# Designing a nanobody against a TlpA family disulfide reductase

Our target was a TlpA family protein disulfide reductase from Massilia.

Target sequence: MKFRAARWLSCLAGLVLAGAAHAATVPAPGQQVALPQLAAAAGVSPSLMQGKVVVVAWFASWCPYCMHEAPQLQRLFAANQDRIVVVGVNVEKGDPGQAAKVKEWVARFGWTFPVVLDGTALERVTGKPKGIPSMVVLGRSGVVHQVESGEMLDEDFEDIAAFARREVP

Starting nanobody, numbered sequentially: QVQLQESGGGLVQPGGSLRLSCAASGSIGRIYKMGWYRQVPGKERELVATIDDAGIEEFADSARGRFTISRGNAKNTVYLQMNNLKPEDTAVYYCWSVFLGRIARETWGQGTQVTVSS

Structure prediction before any mutation:
């Protein structure tokens, strides 16, 4: 039965369970992220992400690099809402006054995209960054296009916008 | 890899003084901000005072005028001088710091007990 030959390949597909590295570490370009699972972990409707480039951005209210980047992230989202969805992830879970600090941050920088206060479930899907600011850019199918660690420049945001125009014509 | 170690806590009578010290070790990058938070059992941790790399200080209202904060940048150390201590100052005091390199990180100490009782 050809099913038994596939079972030997399925025992080698125990390498697929070894591919759990996709869920345990920072993703690499070309790796697959399941967008419905990402949306659920972010607490948003899967339809928000359907057919769009997904940008996941980690930040903290005490981070001066994140403060510099925050207006650029909003401009990227606001100018590209038909092609890009942004999810902010605050890393201050368990820190005093987190909700109030994030509320003030969102008001200060005019963020109009979702912000996650508890990134634990999301980070099981995308991996956890070593520090902030950090960003993962996913194509419309959930393939990792780009991973950034540290403050991005204007041209880096322009490159994301250009990618989104190619990905979602 | 960066660690913060507090010292100087203890038992003191109302009206007394204590000086807390916090030393950073294993540091990489620049120390952007250092400070102190405190936690009374059963309550959220709260700000006491911070000082940034420009010397700008921030104090909780409960600390303003009684506490002073200073930074020995060459020694990666922050000090909290607490004067005219009151029973309501009884708490665990945590050192807190933000380090800047290519990325930014925060670090907390393990805490030092301050007890103000007659």

Every structure and every effect of a mutation was inferred by computation, and none was measured.

## Trial 1

We began with two mutations in the nanobody's CDR3 loop, Ile103His and Glu106Tyr. Ile103 rested against the target's Gly131, while Glu106 packed against and hydrogen-bonded to the target's Trp62, near the like-charged Asp95. Predicted binding was far weaker. No reliable pose emerged, so we could not tell which aromatic newcomer was responsible.

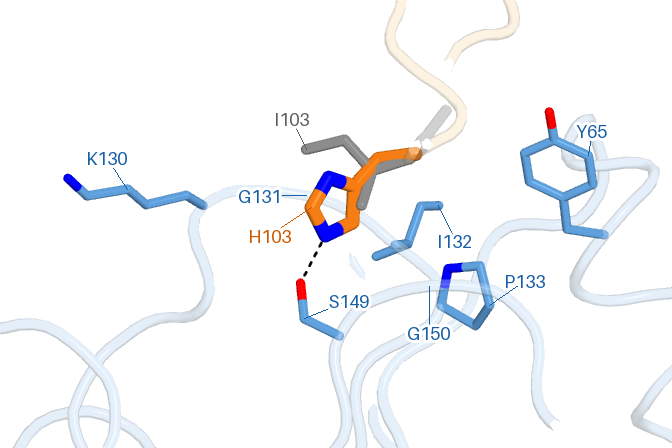
Ile103His near Gly131, Ile132 and Ser149, with the old side chain gray, the new one orange and target residues blue. These views use one predicted model apiece and draw its polar contacts as dashes; the description keeps to bonds found in a majority of the models.

## Trial 2

Next came Gly101Ser, at a CDR3 residue whose backbone hydrogen-bonded to the target's Tyr65. This was predicted to be harmless, with no real gain, and the starting design remained the incumbent. Serine kept the bond, which needs no particular side chain. Elsewhere, the nanobody's Arg105 gained a hydrogen bond to the backbone of target Lys130, while its Ala104 lost contact with Tyr65.

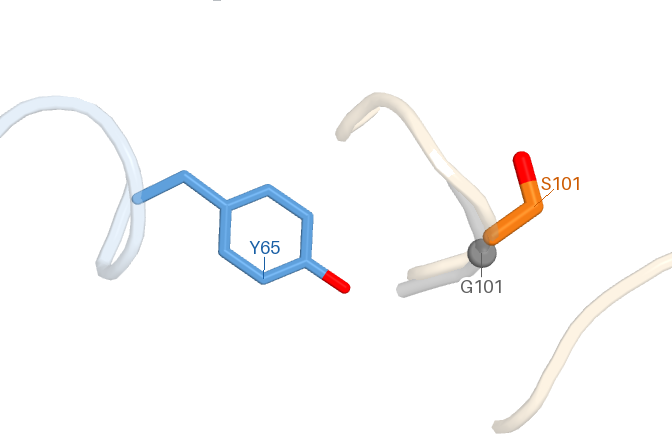
Gly101Ser beside the target's Tyr65.

## Trial 3

Leu100Met changed the CDR3 residue lying against the target's Pro64 and Tyr65. Predicted binding was weaker, so leucine stayed. Methionine reached the same partners, and the nanobody's Ala104 shifted its packing from Tyr65 to Trp62. The contacts offered no clear explanation, though branched leucine may have fitted this helical patch more snugly than a flexible chain.

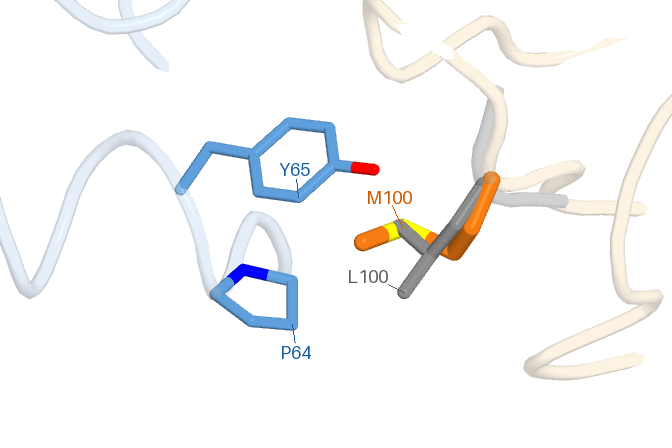
Leu100Met with the target's Pro64 and Tyr65.

## Trial 4

Trp96Met and Glu106Phe altered two CDR3 residues that both leaned on the target's Trp62. Together they were predicted to be highly damaging, and no credible complex formed. Losing the broad tryptophan ring, the glutamate's hydrogen bond, or both could have been the cause.

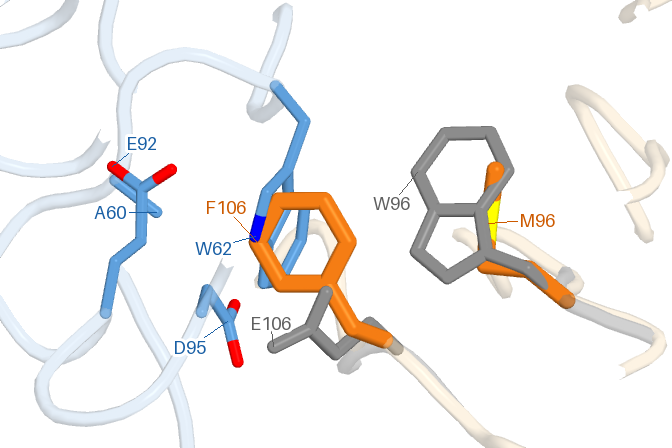
Trp96Met and Glu106Phe, overlaid on the earlier design's pose, near the target's Trp62 and Asp95.

## Trial 5

With Leu100Arg, we returned to the leucine covering the target's Pro64 and Tyr65. This single mutation made predicted binding much weaker and left the pose uncertain. A long, charged side chain was probably a poor match for those two largely nonpolar rings.

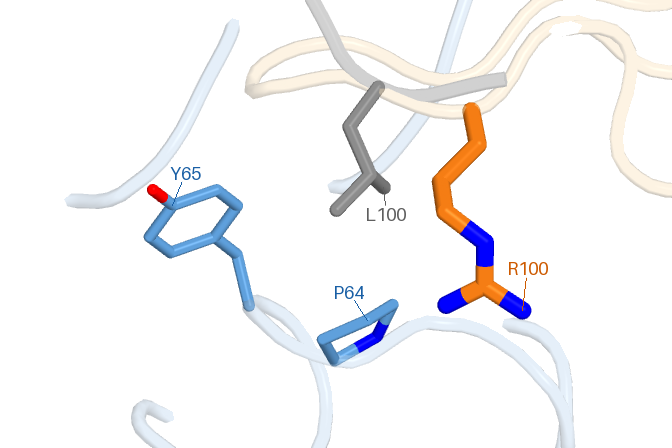
Leu100Arg next to the target's Pro64 and Tyr65.

## Trial 6

Gly101Glu was paired with Ile103Met. The glycine's backbone had bonded to the target's Tyr65, and the isoleucine had touched its Gly131. The pair was predicted to be very harmful. We had no trustworthy pose to inspect, but both side chains grew longer and may have crowded the loop.

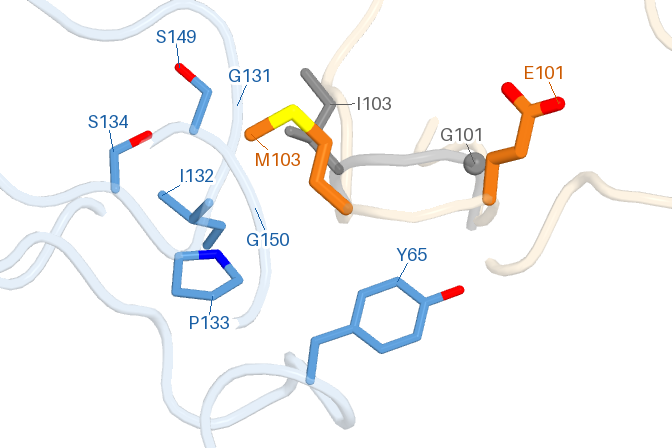
Gly101Glu and Ile103Met near the target's Tyr65, Gly131 and Ile132.

## Trial 7

Here we had Leu100Pro, Arg105Ser and Glu106Ser. On the target, the leucine covered Pro64 and Tyr65, the arginine grazed Trp62, and the glutamate bonded to that tryptophan. Predicted binding fell sharply, with no dependable pose. Proline might have distorted CDR3, or the short serines might have given up too much contact.

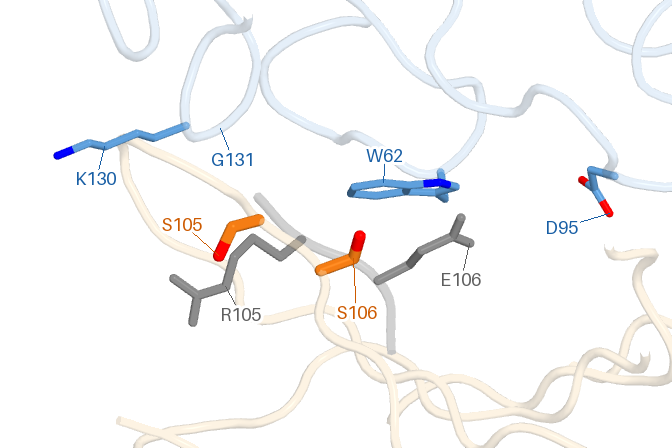
Arg105Ser and Glu106Ser near the target's Trp62, Asp95 and Lys130.

## Trial 8

Leu100Trp, Ala104Ser and Arg105Lys came together. Besides the leucine on target Pro64 and Tyr65 and the arginine brushing Trp62, this involved Ala104, which touched Tyr65 and shared a backbone hydrogen bond with target Ile132. The set was predicted to be severely damaging. No convincing pose remained, and tryptophan's bulk was only one possible reason.

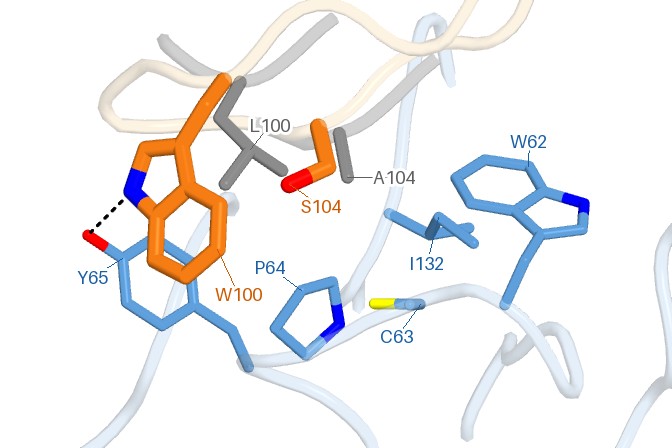
Leu100Trp and Ala104Ser near the target's Pro64, Tyr65 and Ile132.

## Trial 9

Tyr32Val took us into CDR1, where the tyrosine met the target's Pro64. It came with Arg105Lys and Glu106Thr, both at residues touching the target's Trp62. Predicted binding was far weaker, and the nanobody found no settled position. Aromatic rings pack well against proline, so losing the tyrosine may have contributed.

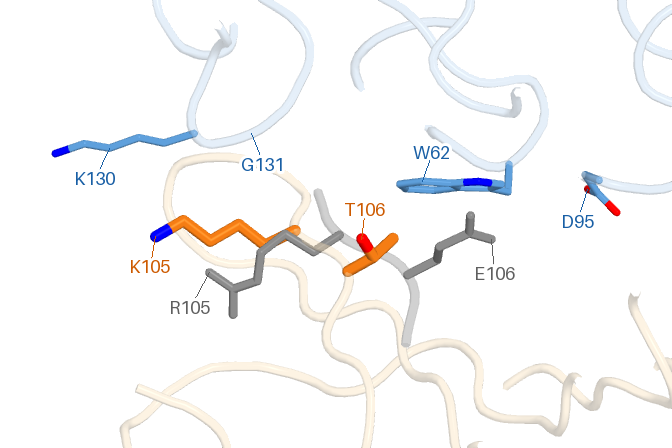
Arg105Lys and Glu106Thr near the target's Trp62, Asp95 and Lys130.

## Trial 10

Ile103Val removed one carbon from the side chain resting on the target's Gly131. The mutation was predicted to be helpful, and this design became the incumbent. Valine kept Gly131 and also reached the target's Ile132 and Ser149. So a smaller residue touched more of the target, perhaps because it let the loop settle closer.

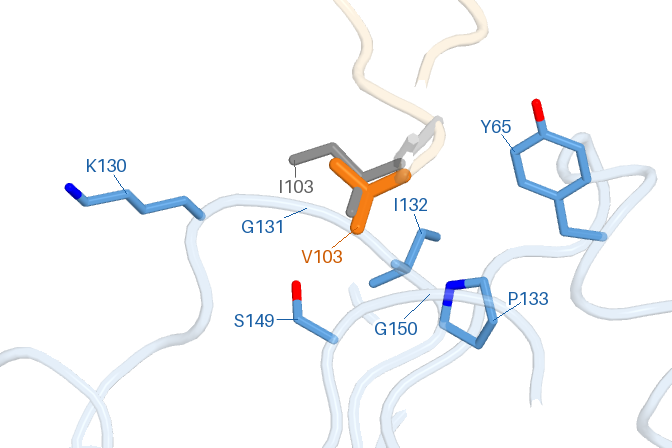
Ile103Val among the target's Gly131, Ile132 and Ser149.

## Trial 11

On that new incumbent came Val98Leu, Leu100Tyr and Ala104Val. Val98 had packed against the target's Trp62, Leu100 against Pro64 and Tyr65, and Ala104 had its backbone bond to Ile132. The combination was predicted to be very harmful and gave no reliable pose. All three side chains grew, plausibly overfilling a close fit.

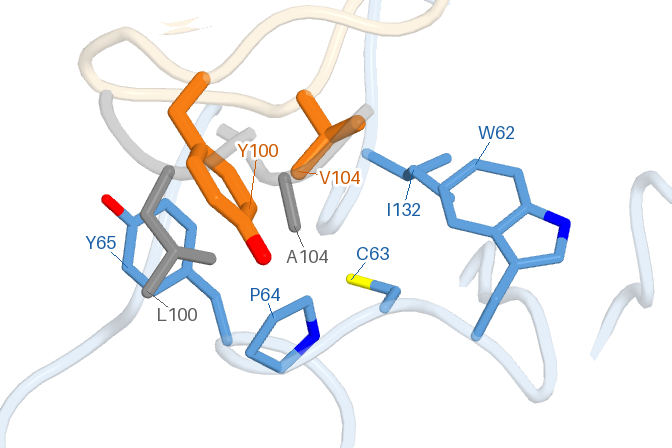
Leu100Tyr and Ala104Val near the target's Pro64, Tyr65 and Ile132.

## Trial 12

Leu100Pro appeared again, now with Arg105Lys. The leucine still lay on the target's Pro64 and Tyr65, while the arginine skimmed Trp62, Lys130 and Gly131. Predicted binding dropped steeply, and the pose became uncertain. Proline, which constrains the backbone, was the likelier cause, although neither mutation was tested alone.

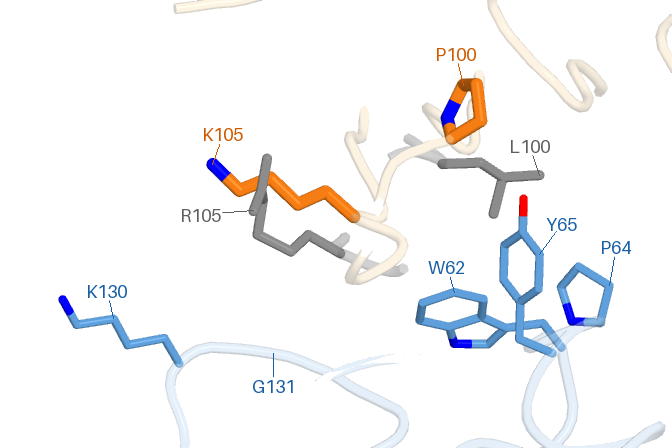
Leu100Pro and Arg105Lys with the target's Pro64, Tyr65 and Lys130.

## Trial 13

Gly101Ser returned alongside Arg105Tyr and Glu106Asp. The glycine's backbone held the target's Tyr65, the arginine lightly touched Trp62, Lys130 and Gly131, and the glutamate packed on Trp62 near Asp95. Predicted binding was stronger, and all three mutations passed into the incumbent.

Ser101 kept the backbone bond, Tyr105 brushed Trp62 and Lys130, and Asp106 stayed against Trp62, still near Asp95. These similar contacts did not explain the gain. Removing a positive charge beside the target's Lys130 may have helped, but no mutation could be credited individually.

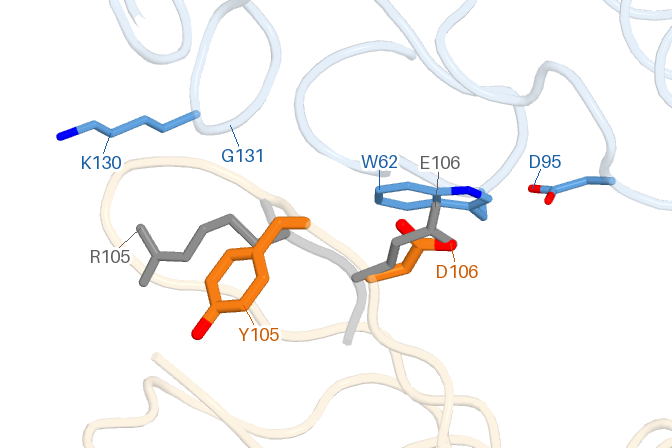
Arg105Tyr and Glu106Asp near the target's Trp62, Asp95 and Lys130.

## Trial 14

We then had Tyr32Ile, Val98Leu and Tyr105Gln. Tyr32 sat against the target's Pro64, Val98 against Trp62, and Tyr105 only grazed Trp62 and Lys130. These were predicted to be highly damaging, leaving no credible pose. The lost ring at 32 or the extra bulk at 98 may have mattered, as each had featured in an earlier setback.

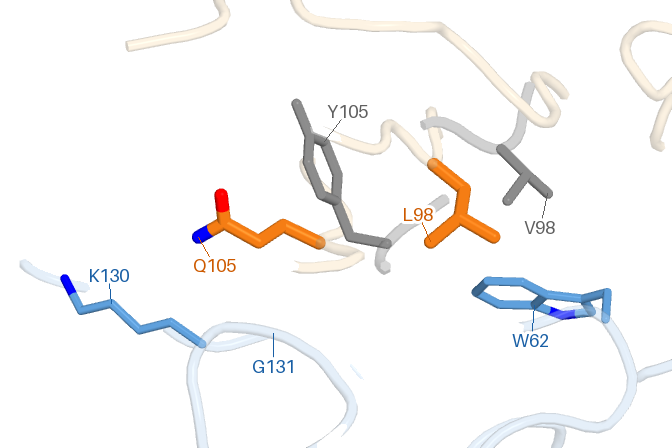
Val98Leu and Tyr105Gln near the target's Trp62, Lys130 and Gly131.

## Trial 15

Leu100Phe was combined with Arg102Lys. The leucine covered the target's Pro64 and Tyr65, and the CDR3 arginine made only glancing contact with Tyr65, Ser149, Gly150 and Glu151. Much weaker binding was predicted, with no dependable pose. Phenylalanine may have lacked leucine's shape despite being hydrophobic, though the lysine could also have contributed.

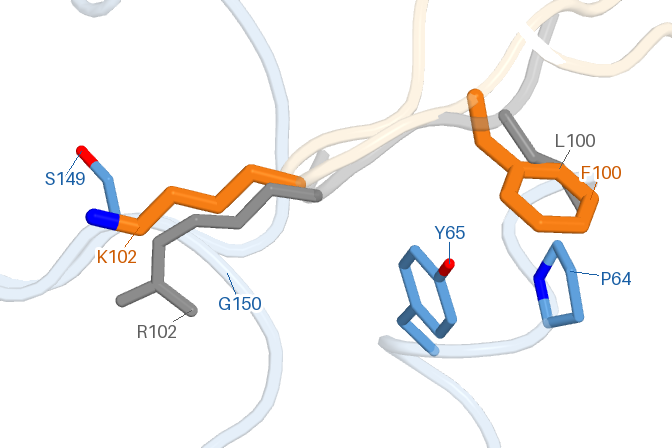
Leu100Phe and Arg102Lys near the target's Pro64, Tyr65 and Ser149.

## Trial 16

Val103Thr came with Tyr105Met. Valine was now packing on the target's Gly131 and Ser149, while tyrosine just reached Trp62 and Lys130. The pair was predicted to be advantageous and gave us a new incumbent. Thr103 contacted Gly131, Ile132 and Ser149, and Met105 lay against Gly131. Threonine preserved valine's compact shape and flexible methionine may have followed the target's loop better, but their contributions were not separated.

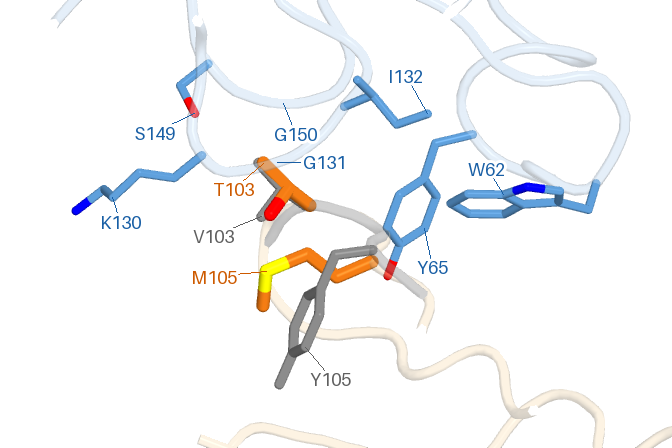
Val103Thr and Tyr105Met near the target's Gly131, Ile132 and Ser149.

## What this target wants from a binder

The best design came from trial 16 and carried Gly101Ser, Ile103Thr, Arg105Met and Glu106Asp. Its modelled interface was convincing, and its predicted binding was far stronger than at the start.

Final nanobody: QVQLQESGGGLVQPGGSLRLSCAASGSIGRIYKMGWYRQVPGKERELVATIDDAGIEEFADSARGRFTISRGNAKNTVYLQMNNLKPEDTAVYYCWSVFLSRTAMDTWGQGTQVTVSS

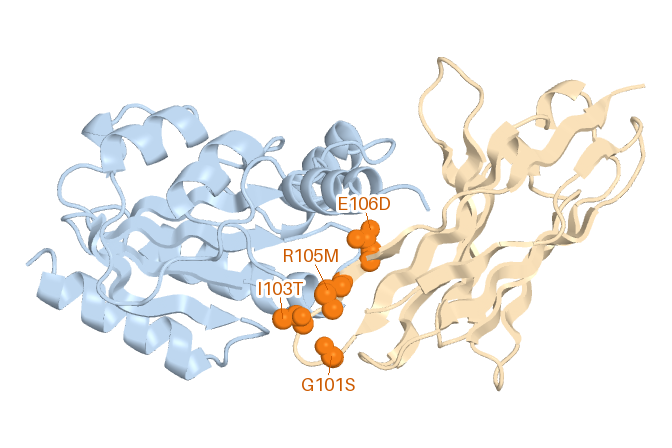
The final complex, with the target pale blue, the nanobody pale orange and the mutated side chains as orange spheres.

So what did the predictions favor? They favored nonpolar cover for the target's rings. The nanobody's Trp96 and Val98 lay on Trp62, its Tyr32 on Pro64, and its Leu100 on Pro64 and Tyr65, while framework residues Tyr37 and Arg45 met the target's Pro96. Leucine at 100 was the clearest preference, since even methionine was predicted to be harmful.

They also favored small residues at nanobody positions 101 and 104, whose backbones bonded to the target's Tyr65 and Ile132. Position 103 suited a compact, branched valine or threonine against Gly131, Ile132 and Ser149. Both later gains included an uncharged replacement at 105, and every incumbent kept an acid at 106 against Trp62, despite the nearby Asp95.

The predictions argued against replacing Leu100, especially with arginine. More tentatively, because these mutations came only in combinations, they argued against losing the rings at 32 and 96, removing the acid at 106, or adding bulk at 98, 103 and 104.